Researcher: The target is small ribosomal subunit protein bS16 from the Parcubacteria group: MLVIRLQRIGKKHQAVFRIVLQDSRWKPQGKALEMLGFYNPHSKEKQIQTERVKFWISKGAQPSPTLHNMFVDAGIVTGEKVKHWQPKKGQAGKAKTEAKAEPVKEKIVAEASPAEVAS

The starting binder is a nanobody: QVQLVESGGGPVEAGGSLRLSCAASGRISGLYVFAWFRQAPGKEREFLSVLIWGLGYTSIADSVKGRFTMSRDPAKITVYLQMNGLKPEDTAVYYCAAAGPSRAFDFEDPSDYSDWGQGTQVTVSS

Computed backbone of the complex, before any changes:
Amino acid sequence: MLVIRLQRIGKKHQAVFRIVLQDSRWKPQGKALEMLGFYNPHSKEKQIQTERVKFWISKGAQPSPTLHNMFVDAGIVTGEKVKHWQPKKGQAGKAKTEAKAEPVKEKIVAEASPAEVAS
Amino acid sequence: QVQLVESGGGPVEAGGSLRLSCAASGRISGLYVFAWFRQAPGKEREFLSVLIWGLGYTSIADSVKGRFTMSRDPAKITVYLQMNGLKPEDTAVYYCAAAGPSRAFDFEDPSDYSDWGQGTQVTVSS
């Protein structure tokens, strides 16, 4: 599975991150398939290959939670940001993505307008 | 591919200062990484510093920290190595190197840099 990760580089107190495309089975600090940018958490400056990021996400690459939020802020992806507190694993995706998709449409039908009284 | 031209080397007395320049030409982006290396006679190339073009982020090797500083001028597409408190053991050929967006990258590994200048000689006399 392809993932997009932050890879720490530089000195302990002057950390900068690479934004990299990797196989999820590879070591996080190891080699990368492609370098997609840099992020300096101290200055908040970033360099992002926006079109390459969009391309890989469209191919199913999964950004880390931190990168997902960064991409939402930058307008590279759409969606809700991930909260910063402890992850609600399992609960988050599994419980139900339902739902909006189907029940929304069904509820609309169930509330049938007067024009379609027959339904 | 970028072309790199170093300048600013030469003889200097111990305790003196020099500023090396590396002018880049060609296509570069904010993801380009520039580095300074040096090679003394009979030794391997030694990493000195790295700069990430788009961020202006720099890191300096511990062996020269406090004496050497790397910087850039975006208008001239040039990186610099300011060297202060020079010692005879700093005598070497100094190289500018660059790498564009690519696969895995170790800032300190010379083999990860695709573009190199011809080098500029620095000779520190005692």

Where do they meet?

Modeller: Mainly on the target's strands. Binder Leu31, Val33, Ile52 and Phe107 gather around target Phe38. Binder Leu55 lies along target Glu45, Lys46 and Gln47, and binder Tyr57 reaches the target loop bearing Gln14. Numbering is sequential along each chain, not by an antibody scheme. Every structure and every gain or loss here is computed rather than measured.

Researcher: What does p.Ile52Val + p.Leu55Asp do?

Modeller: It gives a predicted loss, with no reliable placement of the binder. In CDR2, Ile52 rests against target Val16 and Phe38, and valine is shorter. Aspartate replaces Leu55's nonpolar surface with a negative charge near target Glu45. Either could be responsible.

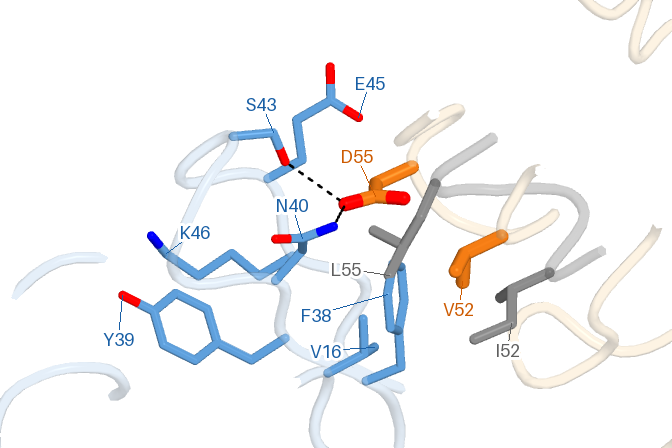
Close-up of p.Ile52Val + p.Leu55Asp near target Val16, Phe38 and Glu45, with old side chains gray, new ones orange and target residues blue. Dashes in these pictures mark polar contacts in a single prediction; the description keeps to bonds found in a majority of the models.

Researcher: And p.Arg103Ala + p.Phe107Glu, in CDR3?

Modeller: A predicted loss, leaving the arrangement uncertain. Arg103 only grazes target Ala32 and Leu33, but Phe107 lies against target Ile9 and Phe38, a hydrophobic patch that probably suits a charge poorly.

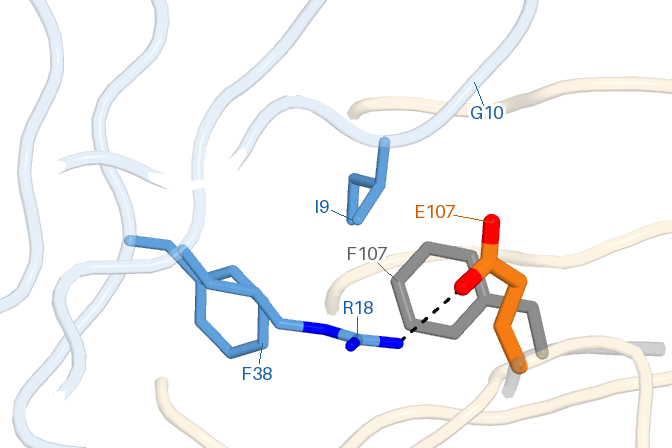
The p.Phe107Glu mutation beside target Ile9, Arg18 and Phe38.

Researcher: How does p.Gly54Trp + p.Asp106Trp fare?

Modeller: The pair brings a predicted loss and no dependable pose. Gly54 in CDR2 skims target Gln47, and Asp106 in CDR3 skims target Arg18. Light contact need not mean there is room for tryptophan.

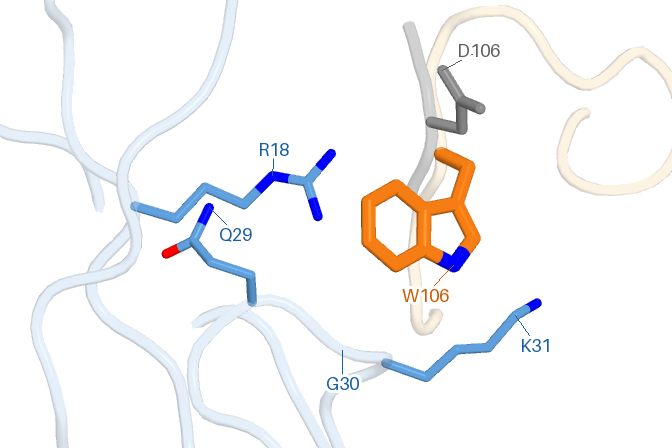
The p.Asp106Trp mutation with target Arg18, Gln29 and Lys31.

Researcher: What about p.Leu31Trp + p.Ser102His?

Modeller: That is a predicted loss, and the binder cannot be placed reliably. Leu31 in CDR1 nestles among target Gly37, Phe38, Gln47 and Gln49, where a rigid double ring may fit badly. Ser102, which brushes target Glu34 and Met35, also grows.

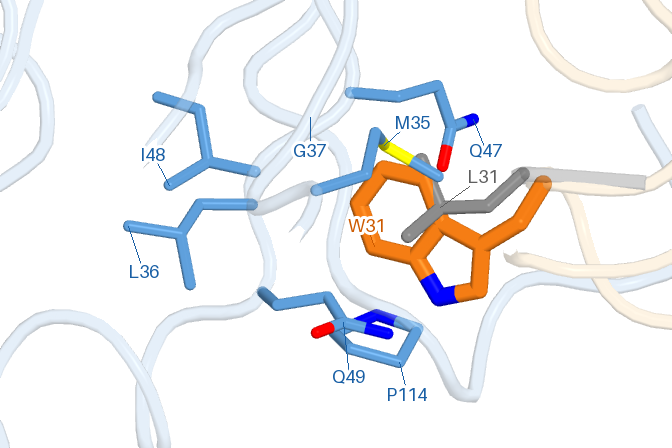
The p.Leu31Trp mutation near target Gly37, Gln47 and Gln49.

Researcher: And p.Leu55Phe + p.Arg103Tyr?

Modeller: The outcome is a predicted loss with an unresolved pose. Both positions become aromatic. A flat ring may follow the target's Glu45 to Gln47 stretch less well than leucine, though Tyr103 could equally be the cause.

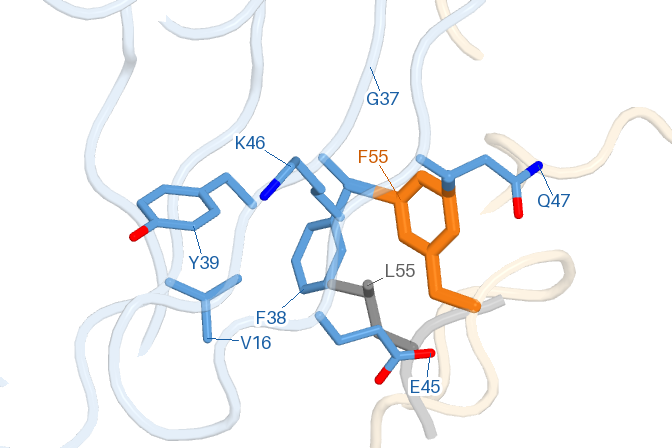
The p.Leu55Phe mutation with target Phe38, Glu45, Lys46 and Gln47.

Researcher: What comes of p.Tyr57Trp + p.Arg103Val?

Modeller: A predicted gain, making this candidate the best design so far. Trp57 keeps tyrosine's hydrogen bond to the target's Gln14 backbone and its contact with Gln14 and Val16, while the larger ring also reaches target Gly10. Val103 settles against target Glu34, where arginine only grazed nearby residues. Binder Gly54 gains a backbone hydrogen bond to target Gln47, though binder Phe107 leaves target Phe38. Closer packing at either mutated position could explain the gain.

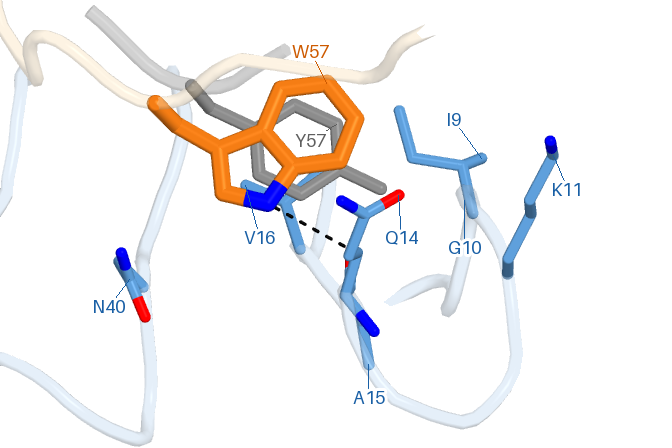
The p.Tyr57Trp mutation among target Gly10, Gln14 and Val16.

Researcher: From there, what does p.Leu31Met + p.Leu55Ile do?

Modeller: It yields a predicted gain, and both mutations join the best design so far. Flexible Met31 retains leucine's partners and adds target Met35. Ile55 keeps target Glu45 and Lys46 but gives up Phe38 and Gln47, and binder Gly54's hydrogen bond disappears. Methionine's reach is a plausible reason, but it is not tested alone.

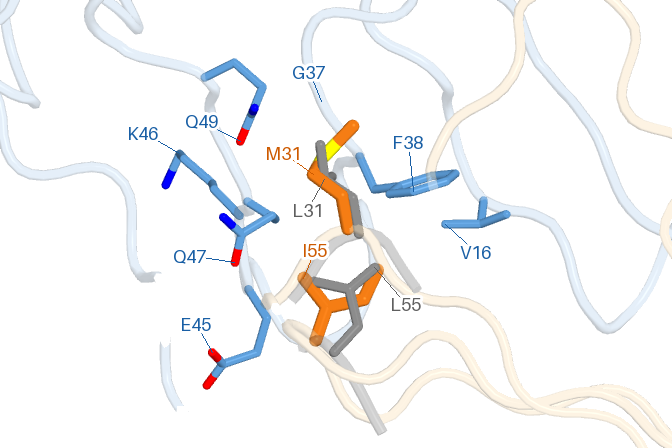
The p.Leu31Met + p.Leu55Ile mutations around target Phe38, Lys46 and Gln47.

Researcher: How about p.Gly30Gln + p.Pro101Met?

Modeller: The predicted loss is large, and no convincing complex emerges. Gly30 only skims target Gln47, and Pro101 target Met35. Glycine permits unusual backbone angles and proline restricts them, so CDR1 or CDR3 may change shape.

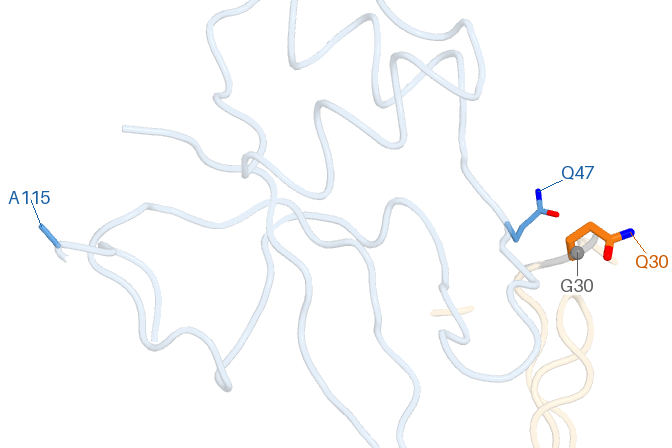
The p.Gly30Gln mutation with target Gln47 and Ala115.

Researcher: And p.Ser29Gly + p.Gly30Asn?

Modeller: This also gives a large predicted loss without a trustworthy pose. Ser29 has no lasting target contact. Gly30 again acquires a side chain, which may crowd target Gln47 or distort CDR1.

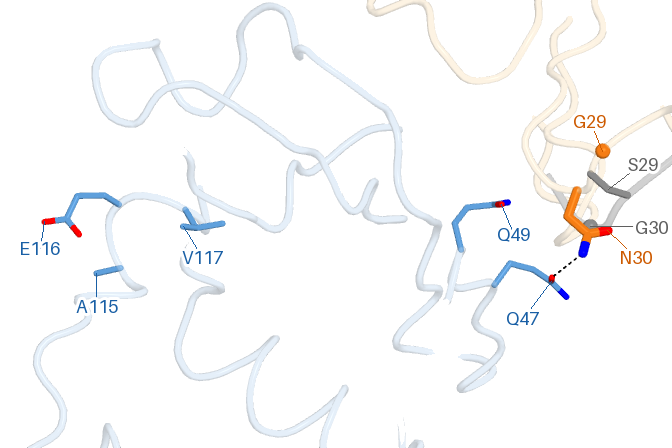
The p.Ser29Gly + p.Gly30Asn mutations near target Gln47, Gln49 and Ala115.

Researcher: What happens with p.Arg27Tyr + p.Ile52Phe?

Modeller: A large predicted loss follows, with the binder's position in doubt. Arg27 makes no consistent contact, so suspicion falls on Ile52, whose space against target Val16 and Phe38 may not hold a ring. The candidate with valine also loses, suggesting a close size requirement.

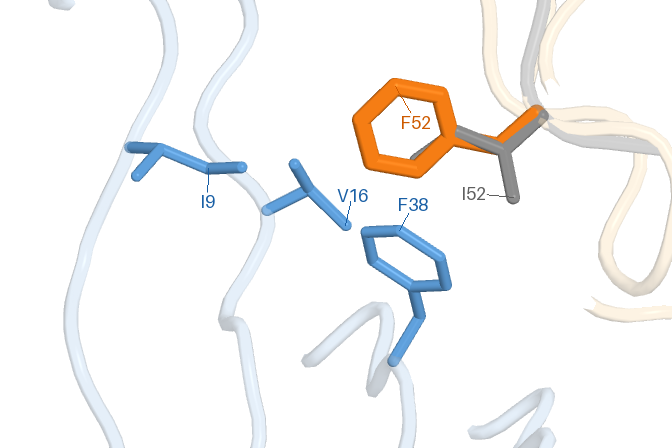
The p.Ile52Phe mutation, overlaid on the earlier design's pose, with target Ile9, Val16 and Phe38.

Researcher: What about the reversions p.Ile55Leu + p.Trp57Tyr?

Modeller: Together they produce a predicted loss. Leu55 regains target Phe38 and Gln47. Tyr57 keeps the bond to target Gln14 but lacks Trp57's contact with target Gly10 and Ala15, including a hydrogen bond that tryptophan now makes to the Ala15 backbone. Binder Val103 also leaves target Glu34. Covering the target loop may matter more than leucine's extra contacts.

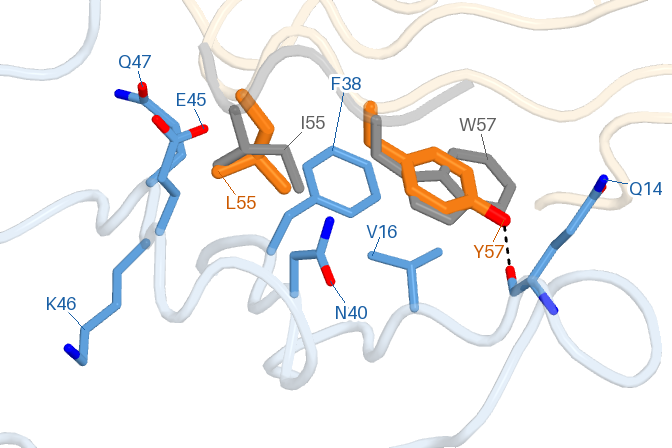
The p.Ile55Leu + p.Trp57Tyr mutations with target Gln14, Val16, Phe38 and Gln47.

Researcher: And p.Arg27Lys + p.Ile28Thr?

Modeller: The predicted loss is large, and the pose shifts. Neither original CDR1 residue holds a steady target contact, nor does Lys27. Thr28 gains a hydrogen bond to the target's Ala115 backbone, and binder Ile55 reaches target Phe38. These added contacts do not explain the loss.

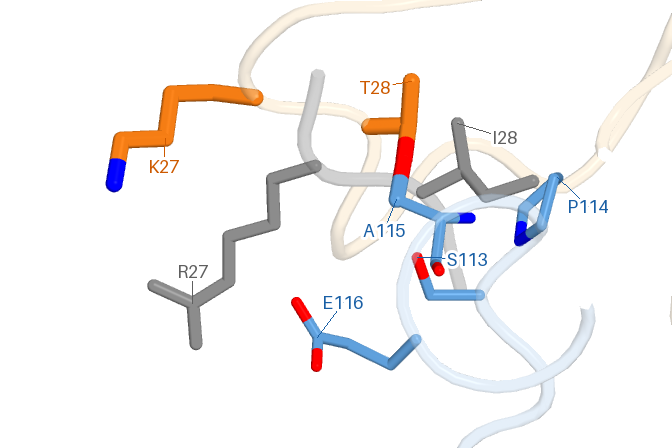
The p.Arg27Lys + p.Ile28Thr mutations near target Pro114 and Ala115, with the old binder overlaid on the new pose.

Researcher: How does p.Met31Phe + p.Trp57Tyr compare?

Modeller: It comes out as a predicted loss. Phe31 picks up target Ile48 but loses methionine's contact with target Met35 and Phe38, although binder Pro101 now meets Met35. Tyr57 again gives up target Gly10 and Ala15, so the loss cannot be pinned on position 31.

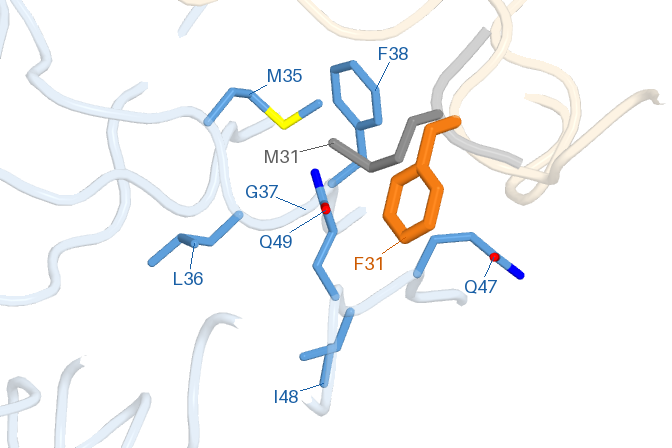
The p.Met31Phe mutation among target Met35, Phe38, Gln47 and Ile48.

Researcher: What of p.Gly26Asn + p.Gly54Ser?

Modeller: They bring a large predicted loss and no settled pose. Gly26 has no regular target partner, and Gly54 just brushes target Gln47. Serine and tryptophan at 54 both appear in losing candidates, so that position may need glycine, though Asn26 could also disturb CDR1.

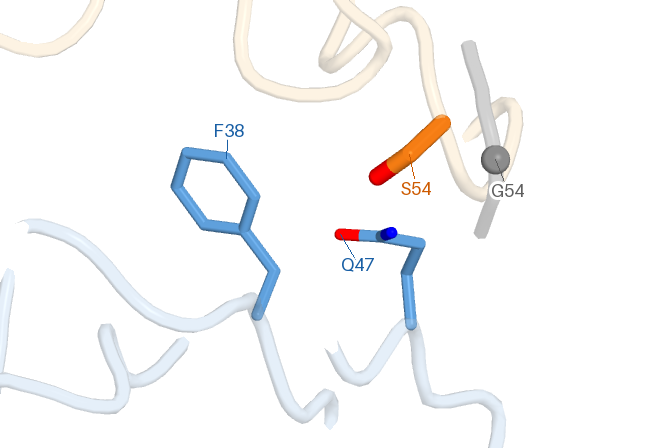
The p.Gly54Ser mutation beside target Phe38 and Gln47.

Researcher: And p.Ser59Tyr + p.Phe105Glu?

Modeller: That pair gives a predicted loss. In CDR2, Tyr59 leans on target Lys11 and Gln14 but lacks serine's hydrogen bond to Gln14. In CDR3, Phe105 grazes target Arg18, and glutamate only grazes target Arg18, Gln29 and Lys31 despite its complementary charge. Binder Asp62 loses its salt bridge to target Lys11, and binder Val103 leaves target Glu34. The missing polar bonds may account for the result.

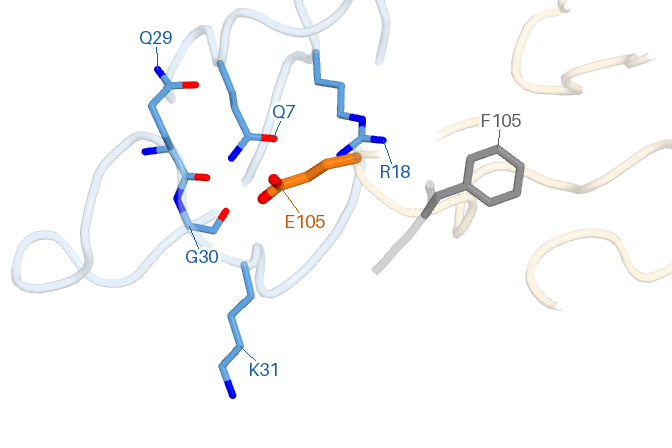
The p.Phe105Glu mutation near target Arg18, Gln29 and Lys31, with the old binder overlaid on the new pose.

Researcher: What does p.Gly30Gln + p.Ile55Arg give?

Modeller: A large predicted loss, with no credible placement. Gly30 is replaced again, and Ile55's compact contact with target Glu45 and Lys46 is exchanged for a long, charged side chain. Arginine could pair with the glutamate but also repel the lysine.

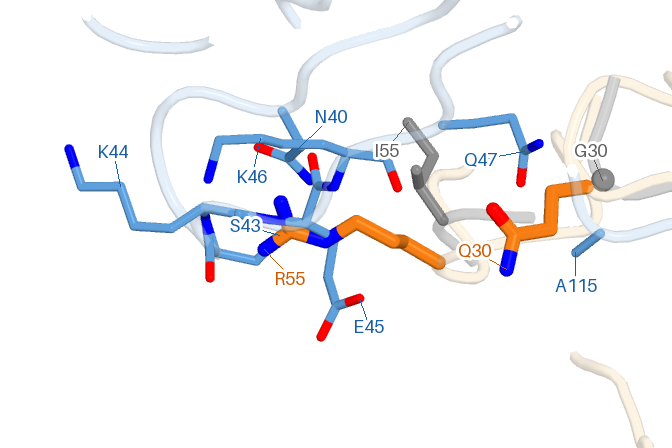
The p.Gly30Gln + p.Ile55Arg mutations, overlaid on the earlier design's pose, with target Glu45, Lys46 and Gln47.

Researcher: And p.Gly56Asn + p.Gly100Lys?

Modeller: The predicted gain is large, and both mutations are kept. Neither glycine has a steady target contact. Asn56 in CDR2 has none either, and Lys100 in CDR3 only brushes target Gln49. However, their binder neighbours Ile55 and Pro101 both come to rest on target Phe38, while binder Trp57 leaves target Gly10. The mutations may brace their loops in a useful shape, but direct contacts do not explain the gain.

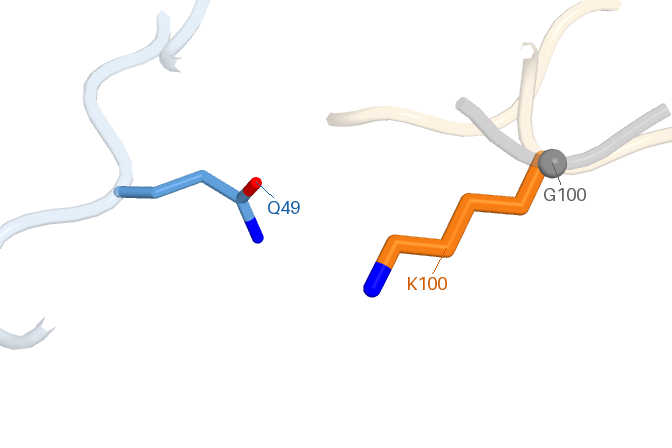
The p.Gly100Lys mutation beside target Gln49.

Researcher: Which design is best overall?

Modeller: That candidate, with a large predicted gain over the start and a confidently modelled interface. It carries p.Leu31Met + p.Leu55Ile + p.Gly56Asn + p.Tyr57Trp + p.Gly100Lys + p.Arg103Val.

Its sequence is: QVQLVESGGGPVEAGGSLRLSCAASGRISGMYVFAWFRQAPGKEREFLSVLIWGINWTSIADSVKGRFTMSRDPAKITVYLQMNGLKPEDTAVYYCAAAKPSVAFDFEDPSDYSDWGQGTQVTVSS

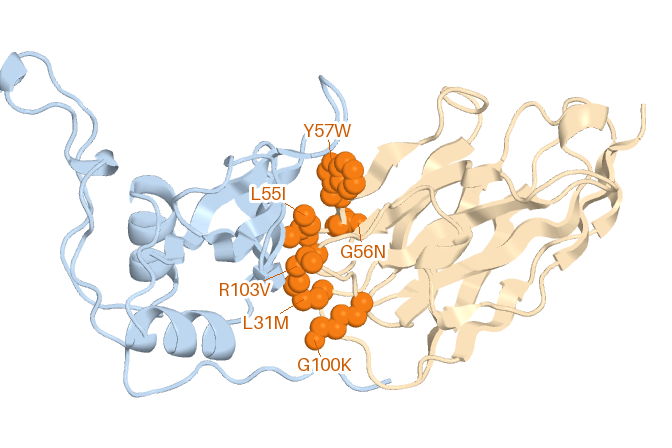
The whole final complex, with the target pale blue, the binder pale orange and side chains that differ from the start as orange spheres.

Researcher: What does this target want from a binder?

Modeller: The predictions favor nonpolar side chains of moderate size around target Phe38: flexible methionine at binder position 31, isoleucine at 52 and 55, and proline at 101. They also favor Phe107 against target Ile9, and compact Val103 against target Ala32, Glu34 and Met35, its backbone hydrogen-bonded to target Arg18. At the target loop, they favor Trp57 bonding to the Gln14 and Ala15 backbone, small polar Ser59 bonding to Gln14, and acidic framework Asp62 pairing with Lys11. Asn56 and Lys100 are favored together, perhaps for loop shape.

Because mutations come in pairs, these individual preferences remain inferences. The predictions argue against aromatic rings at 31, 52 or 55, charges at 55 or 107, and replacing Gly30 or Gly54. They also urge caution at binder positions 26 to 29, where candidates suffer large predicted losses although the original residues have no steady hold on the target.